# Shaping a minibinder against Endopeptidase La

The binder covers a largely helical surface of Endopeptidase La from a Gammaproteobacteria bacterium. A strip of aliphatic and aromatic side chains runs along one target helix and into a loop, with charged residues at its edges.

Target sequence, possibly one domain of the protein: MKAIQKELGEMEDGSNELDELQQKIEEVGMSKEAREKADAELKKLRMMSPMSAEATVVRNYIDWLVQVPWKKRSVYRKTYVKQKKYWKQITMAL

Starting binder, 87 residues: SNPTKEEVEAIVAEVKKEGGGLSKSEINSIILSILEKAYLSQKEVYQKAVEERGEIPDEELDKAVKRATEYLDAITAILKAVDEDDD

The binder's second and third helices lie against target Val57, Tyr61 and Trp64, while the loop between them makes backbone hydrogen bonds to target Lys72 and Ser74. All structures and binding effects here are computed, not measured.

Each step alters the parent, the best design so far. Changed residues always belong to the binder.

## Step 1

Glu55, in the binder's loop, rests against target Ser74. What happens on changing Glu55 to Tyr?

Prediction: The change is expected to help, and this design becomes the parent. Tyr55 still meets Ser74, and binder Val65 gains contact with target Trp64. The ring may offer a better packing surface, though the local contacts reveal little.

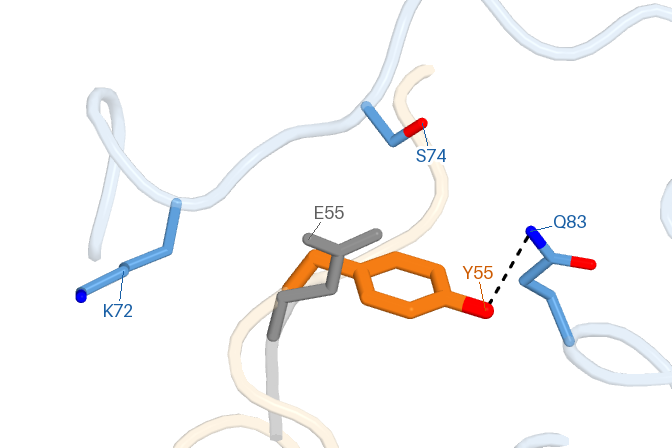
Glu55 to Tyr near target Lys72, Ser74 and Gln83, with the old binder laid onto the new pose (old side chain gray, new orange, target blue). Here and below, any dashes link polar atoms that lie close in one sampled model; the text follows the consensus of the predictions, so the two can differ.

## Step 2

Tyr39 lies against target Tyr61 and Trp64, Lys43 hydrogen-bonds to target Gln67, and Lys80 grazes target Glu54. How do Tyr39 to Leu, Lys43 to Met and Lys80 to Arg fare together?

Prediction: Predicted binding is weaker, so the parent stays. Met43 reaches Trp64, but Leu39 and Arg80 find no lasting partner. The binder shifts and loses packing against target Pro69 and Ser74, which may explain the decline.

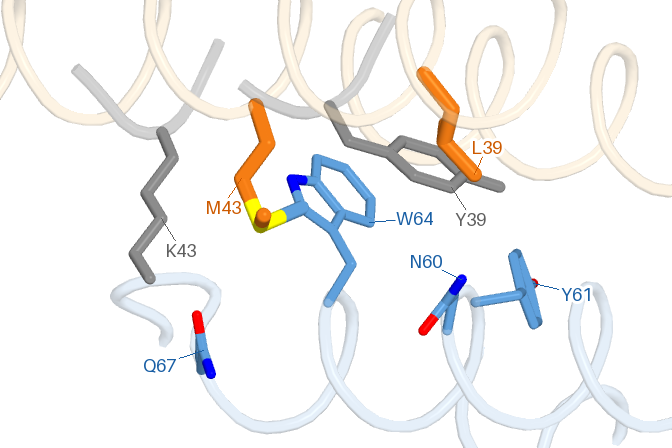
Lys43 to Met and Tyr39 to Leu beside target Asn60, Tyr61, Trp64 and Gln67.

## Step 3

Tyr55 touches target Ser74, Asp58 forms a salt bridge with target Arg73, and Leu72 nestles among target Glu41, Val57, Val58 and Tyr61. What follows from Tyr55 to Gln, Asp58 to Arg and Leu72 to Val?

Prediction: Predicted affinity falls, and the parent is kept. The binder sits differently, with Val72 against target Trp64 and the other two residues disengaged. Reversing the charge opposite Arg73 and shortening the leucine are both plausible costs.

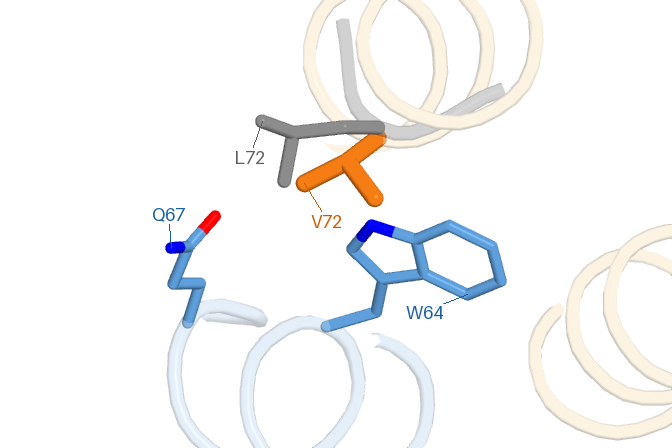
Leu72 to Val near target Trp64 and Gln67, with the old binder laid onto the new pose.

## Step 4

Glu52 and Arg53, late in the second helix, have no regular target partners, while Pro57 brushes target Ser74. What comes of Glu52 to Leu, Arg53 to Gln and Pro57 to Ser?

Prediction: The set is predicted to be very damaging and is dropped. The binder can no longer be placed reliably. Losing proline may loosen the loop, but the contacts do not establish a cause.

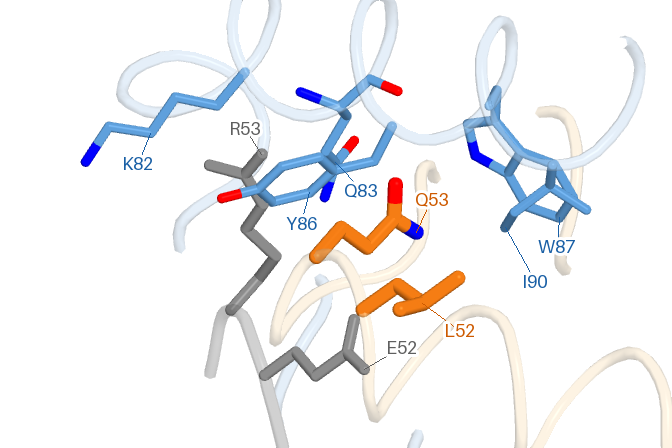
Arg53 to Gln and Glu52 to Leu with target Gln83, Tyr86 and Trp87.

## Step 5

Ser1, at the binder's amino terminus, makes no lasting contact with the target. Does Ser1 to Tyr matter?

Prediction: It is predicted to diminish binding sharply, so serine stays. No dependable binding arrangement emerges, a result the contacts do not explain.

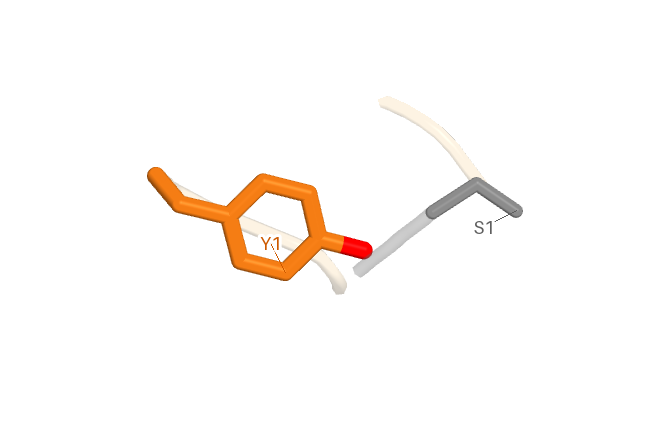
Ser1 to Tyr laid onto the parent's pose, with no target residue close enough to draw.

## Step 6

Lys43 hydrogen-bonds to target Gln67. Ile56 leans on target Pro69 and bonds through its backbone to target Lys72 and Ser74. What do Lys43 to Met and Ile56 to Thr do?

Prediction: They are expected to hurt greatly, and neither is kept. The binder's placement becomes uncertain. Methionine cannot replace lysine's hydrogen bond, and the smaller, polar threonine may cover Pro69 poorly.

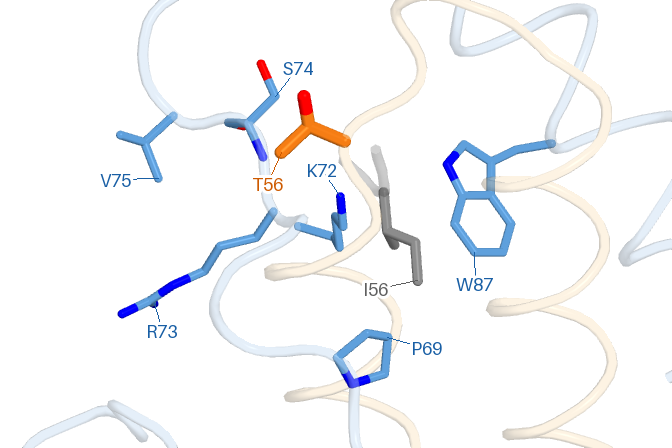
Ile56 to Thr laid onto the parent's pose, near target Pro69, Lys72 and Ser74.

## Step 7

Tyr55 sits against target Ser74. How does Tyr55 to Leu compare with the parent?

Prediction: Predicted binding weakens, and tyrosine stays. Leu55 only skims target Lys72, the binder shifts, and its Leu79 leaves target Glu54. This single change suggests that hydrophobicity alone cannot replace tyrosine's flat ring or hydroxyl group.

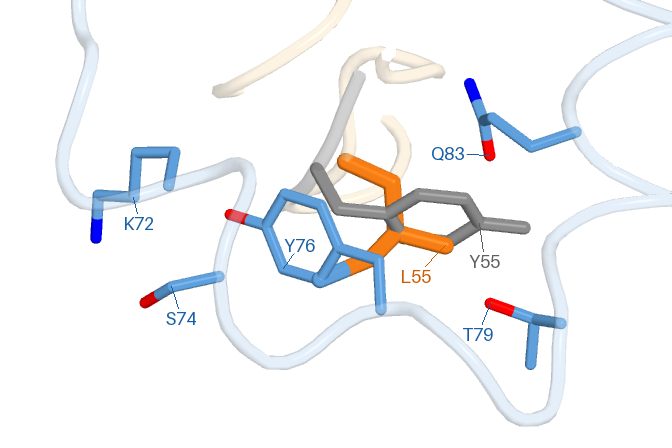
Tyr55 to Leu near target Lys72, Ser74 and Tyr76.

## Step 8

Arg53 has no regular partner, Val65 meets target Trp64, Leu65 and Trp70, and Leu72 meets target Glu41, Val57, Val58 and Tyr61. What about Arg53 to Asn, Val65 to Ile and Leu72 to Lys?

Prediction: The trio is predicted to diminish binding and is set aside. Binder Lys72 keeps Tyr61 and forms a salt bridge with Glu41, while Ile65 loses Trp64. The binder shifts, breaking its hydrogen bond to target Gln67 and salt bridge to target Arg73. These losses may outweigh the new charge pair.

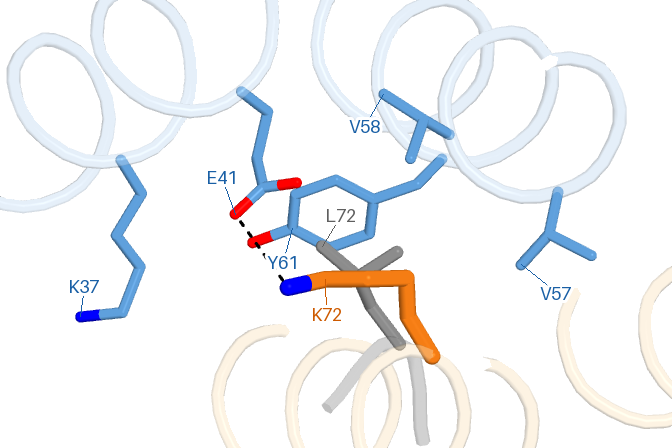
Leu72 to Lys among target Glu41, Val57, Val58 and Tyr61.

## Step 9

Tyr39 touches target Tyr61 and Trp64, and Leu72 lies between target Glu41, Val57, Val58 and Tyr61. What results from Tyr39 to Leu with Leu72 to Lys?

Prediction: Predicted affinity rises, and both changes enter the parent. Leu39 contacts target Asn60 and Trp64, with a backbone hydrogen bond to the latter. Binder Lys72 lies along Tyr61 and pairs with Glu41, so its hydrocarbon stem and charged tip probably suit this boundary between oily and acidic surface. Both changes appeared earlier in losing combinations, a reminder that a group's outcome does not describe each member.

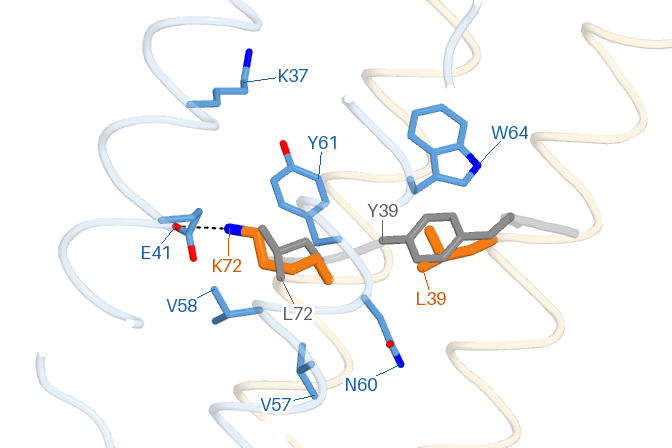
Leu72 to Lys and Tyr39 to Leu with target Glu41, Asn60, Tyr61 and Trp64.

## Step 10

Leu32 covers target Ala53 and Thr56, while Leu61 fits against target Val68, Trp70 and Arg73. How do Leu32 to Thr and Leu61 to Trp fare?

Prediction: Predicted binding is much weaker, and the parent stands. Thr32 touches target Ala53 and Val57, and Trp61 adds target Pro69 to the leucine's partners. Despite that wider reach, tryptophan may crowd the site, and threonine offers less nonpolar surface.

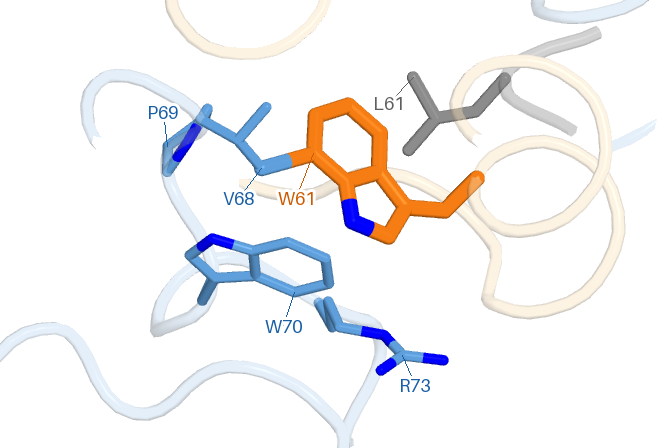
Leu61 to Trp against target Val68, Pro69, Trp70 and Arg73.

## Step 11

Along the third helix, Val65 touches target Trp64 and Trp70, Ala68 also meets Trp64, and Leu79 meets target Ala53. What follows from Val65 to Trp, Ala68 to Met and Leu79 to Arg?

Prediction: Predicted affinity falls steeply, so none is kept. Trp65 extends to target Glu33, Ala34, Lys37 and Leu65, while Met68 and Arg79 retain the old partners. Binder Leu32 loses Ala53. The added bulk may keep the helices from seating well.

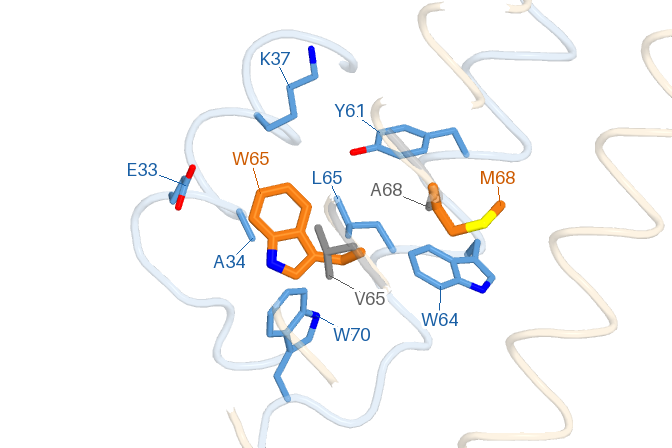
Val65 to Trp and Ala68 to Met near target Glu33, Lys37, Trp64 and Trp70.

## Step 12

Glu36 just reaches target Asn60, and Ile75 grazes target Val57. What do Glu36 to Gln and Ile75 to Phe bring?

Prediction: Predicted binding is about the same, and the parent remains. Gln36 stays marginal. Phe75 meets Val57 more fully, but the salt bridge from binder Asp58 to target Arg73 disappears, perhaps offsetting that gain.

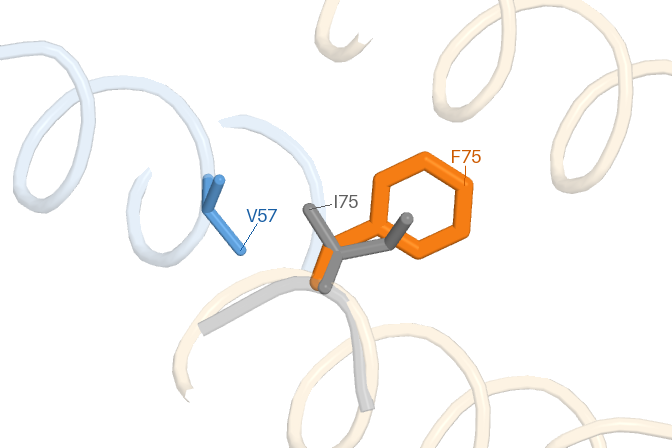
Ile75 to Phe beside target Val57.

## Step 13

Leu39 contacts target Asn60 and Trp64, while Tyr55 now brushes target Lys72. What happens with Leu39 to Met and Tyr55 to Val?

Prediction: The pair is expected to hurt and is dropped. Met39 moves to target Tyr61, giving up the packing and backbone hydrogen bond at Trp64, and Val55 meets target Arg77. Binder Asp58 also loses its salt bridge. Less contact with Trp64 and removal of the loop's tyrosine may both contribute.

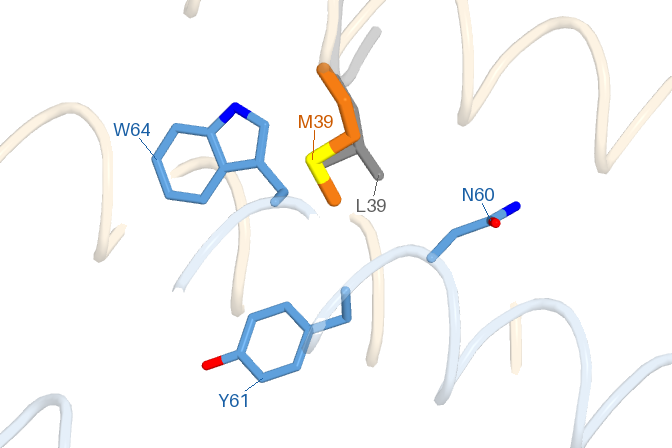
Leu39 to Met near target Asn60, Tyr61 and Trp64.

## Step 14

Gly54, in the loop, has no regular partner. Ala64 and Val65 both touch target Trp64, and Val65 also meets target Trp70. What comes of Gly54 to Leu, Ala64 to Val and Val65 to Ala?

Prediction: These are predicted to be severely damaging, so the parent is retained. No trustworthy complex emerges. The loop may need glycine's flexibility, or moving bulk between neighbours may spoil the fit around Trp64.

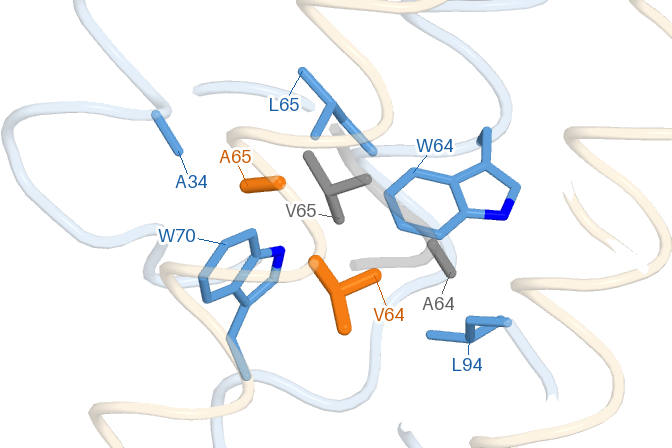
Val65 to Ala and Ala64 to Val near target Trp64, Leu65 and Trp70.

## Step 15

Leu39 rests against target Asn60 and Trp64, and Ile56 against target Pro69. How does the design respond to Leu39 to Phe and Ile56 to Gln?

Prediction: Predicted binding is far weaker, and both are discarded. The binder's position is unresolved. As in step 6, a polar residue replaces Ile56, suggesting that its nonpolar contact matters, although neither step isolates it.

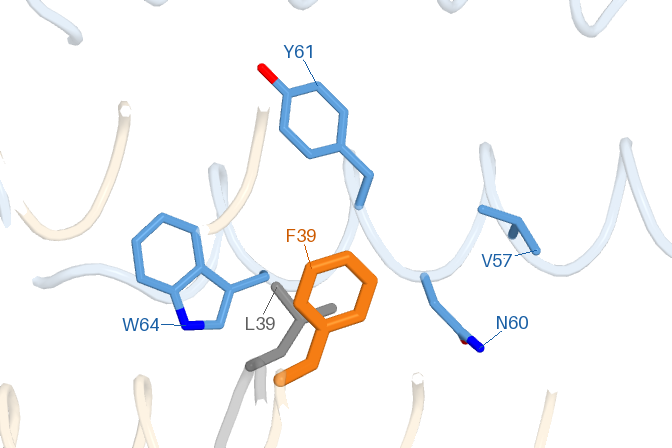
Leu39 to Phe with target Val57, Asn60, Tyr61 and Trp64.

## Step 16

Along the second helix, Asn28 touches target Ala53, Glu36 skims target Asn60, and Val50 meets target Lys72. What about Asn28 to Glu, Glu36 to Arg and Val50 to Ile?

Prediction: Together they are predicted to boost binding, giving a new parent. Glu28 and Ile50 keep the same partners, and Arg36 lightly contacts target Thr56 and Asn60. The third helix gains packing against target Leu65 and Val57, although binder Leu32 loses Ala53 and binder Lys43 its hydrogen bond. Isoleucine may cover the target lysine's stem better, but no single change can be credited.

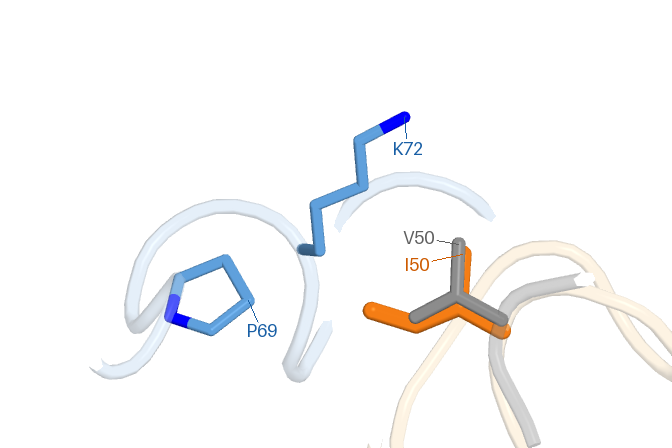
Val50 to Ile beside target Pro69 and Lys72.

## Step 17

Leu32 touches target Thr56, Leu40 has no lasting partner, and Thr76 grazes target Val57. What results from Leu32 to Ile, Leu40 to Ala and Thr76 to Ile?

Prediction: The set is predicted to be tolerated, with no clear gain, so the parent stays. Ile32 adds target Ala53, and Ile76 settles against target Glu54 and Val57. As in step 12, extra packing at this end appears to offer little.

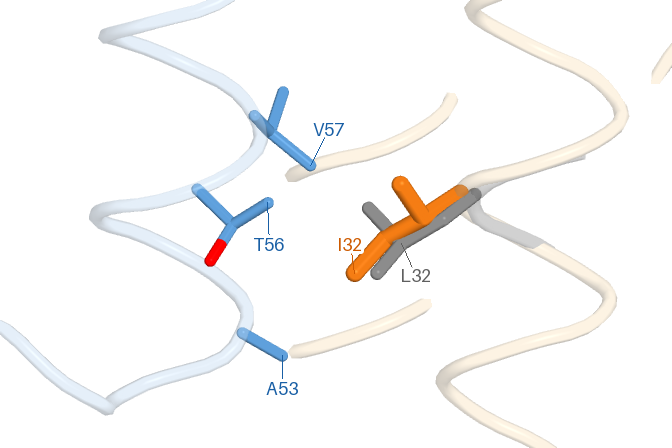
Leu32 to Ile near target Ala53, Thr56 and Val57.

## Step 18

Arg36 brushes target Thr56 and Asn60, and Leu61 sits against target Val68, Trp70 and Arg73. What do Arg36 to Thr and Leu61 to Ile do?

Prediction: Predicted affinity falls, and neither is adopted. Thr36 only skims Asn60, and Ile61 loses Val68. Together with step 10, this suggests that the site prefers leucine's shape, though both steps include another change.

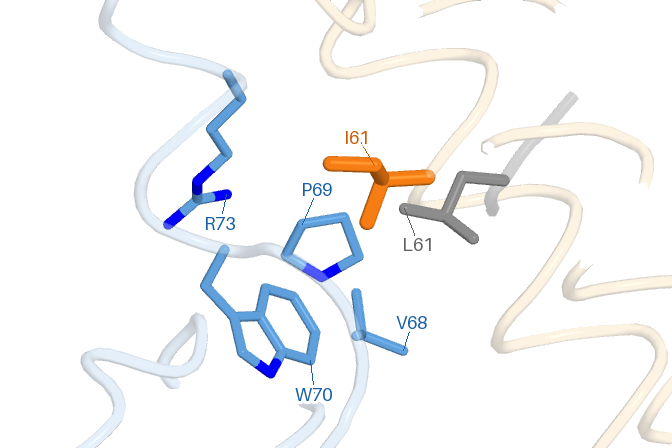
Leu61 to Ile against target Val68, Pro69, Trp70 and Arg73.

## The resulting design

The best design comes from step 16, and its predicted binding is far stronger than the starting binder's, with a confidently modelled interface. It carries Asn28 to Glu, Glu36 to Arg, Tyr39 to Leu, Val50 to Ile, Glu55 to Tyr and Leu72 to Lys.

Final sequence: SNPTKEEVEAIVAEVKKEGGGLSKSEIESIILSILRKALLSQKEVYQKAIEERGYIPDEELDKAVKRATEYKDAITAILKAVDEDDD

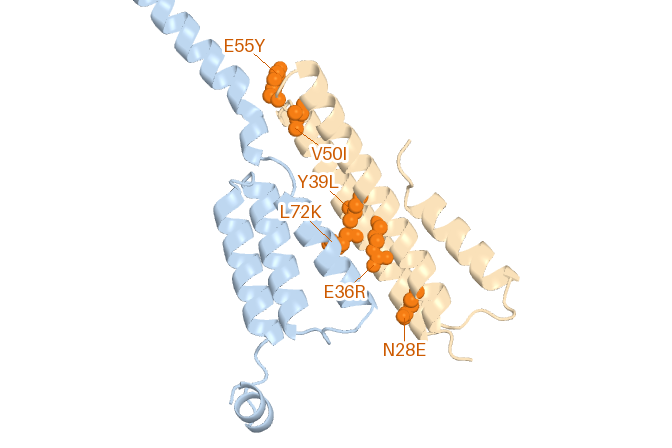
The final complex, with the target pale blue, the binder pale orange and side chains that differ from the start as orange spheres.

## What this target wants

The predictions favor a close, mostly nonpolar fit around target Trp64, supplied by binder Leu39, Gln42 and Tyr46 on one helix and the compact Ala64, Val65 and Ala68 on the other. Beside the target's loop, they favor leucine at binder position 61, isoleucine at 56 and an aliphatic side chain at 50. Tyrosine at 55 is the only gain shown by a single change.

Around this core, the favored design matches polar partners. Binder Lys72 pairs with target Glu41, binder Asp58 with target Arg73, and binder Thr69 hydrogen-bonds to target Tyr61. Binder Leu35, Ile75 and Leu79 cover the patch at target Ala53 and Val57, where further hydrophobic contact brings no clear predicted benefit.

The predictions disfavor designs with bulky residues at binder positions 61, 65 and 68, polar replacements at 56, a reversed charge at 58, or loss of the loop's glycine or proline. These warnings are inferred from combined changes. Leucine at 55 and, without evident cause, tyrosine at 1 are each disfavored alone. Overall, matching shape and charge appears to count for more than touching additional target residues.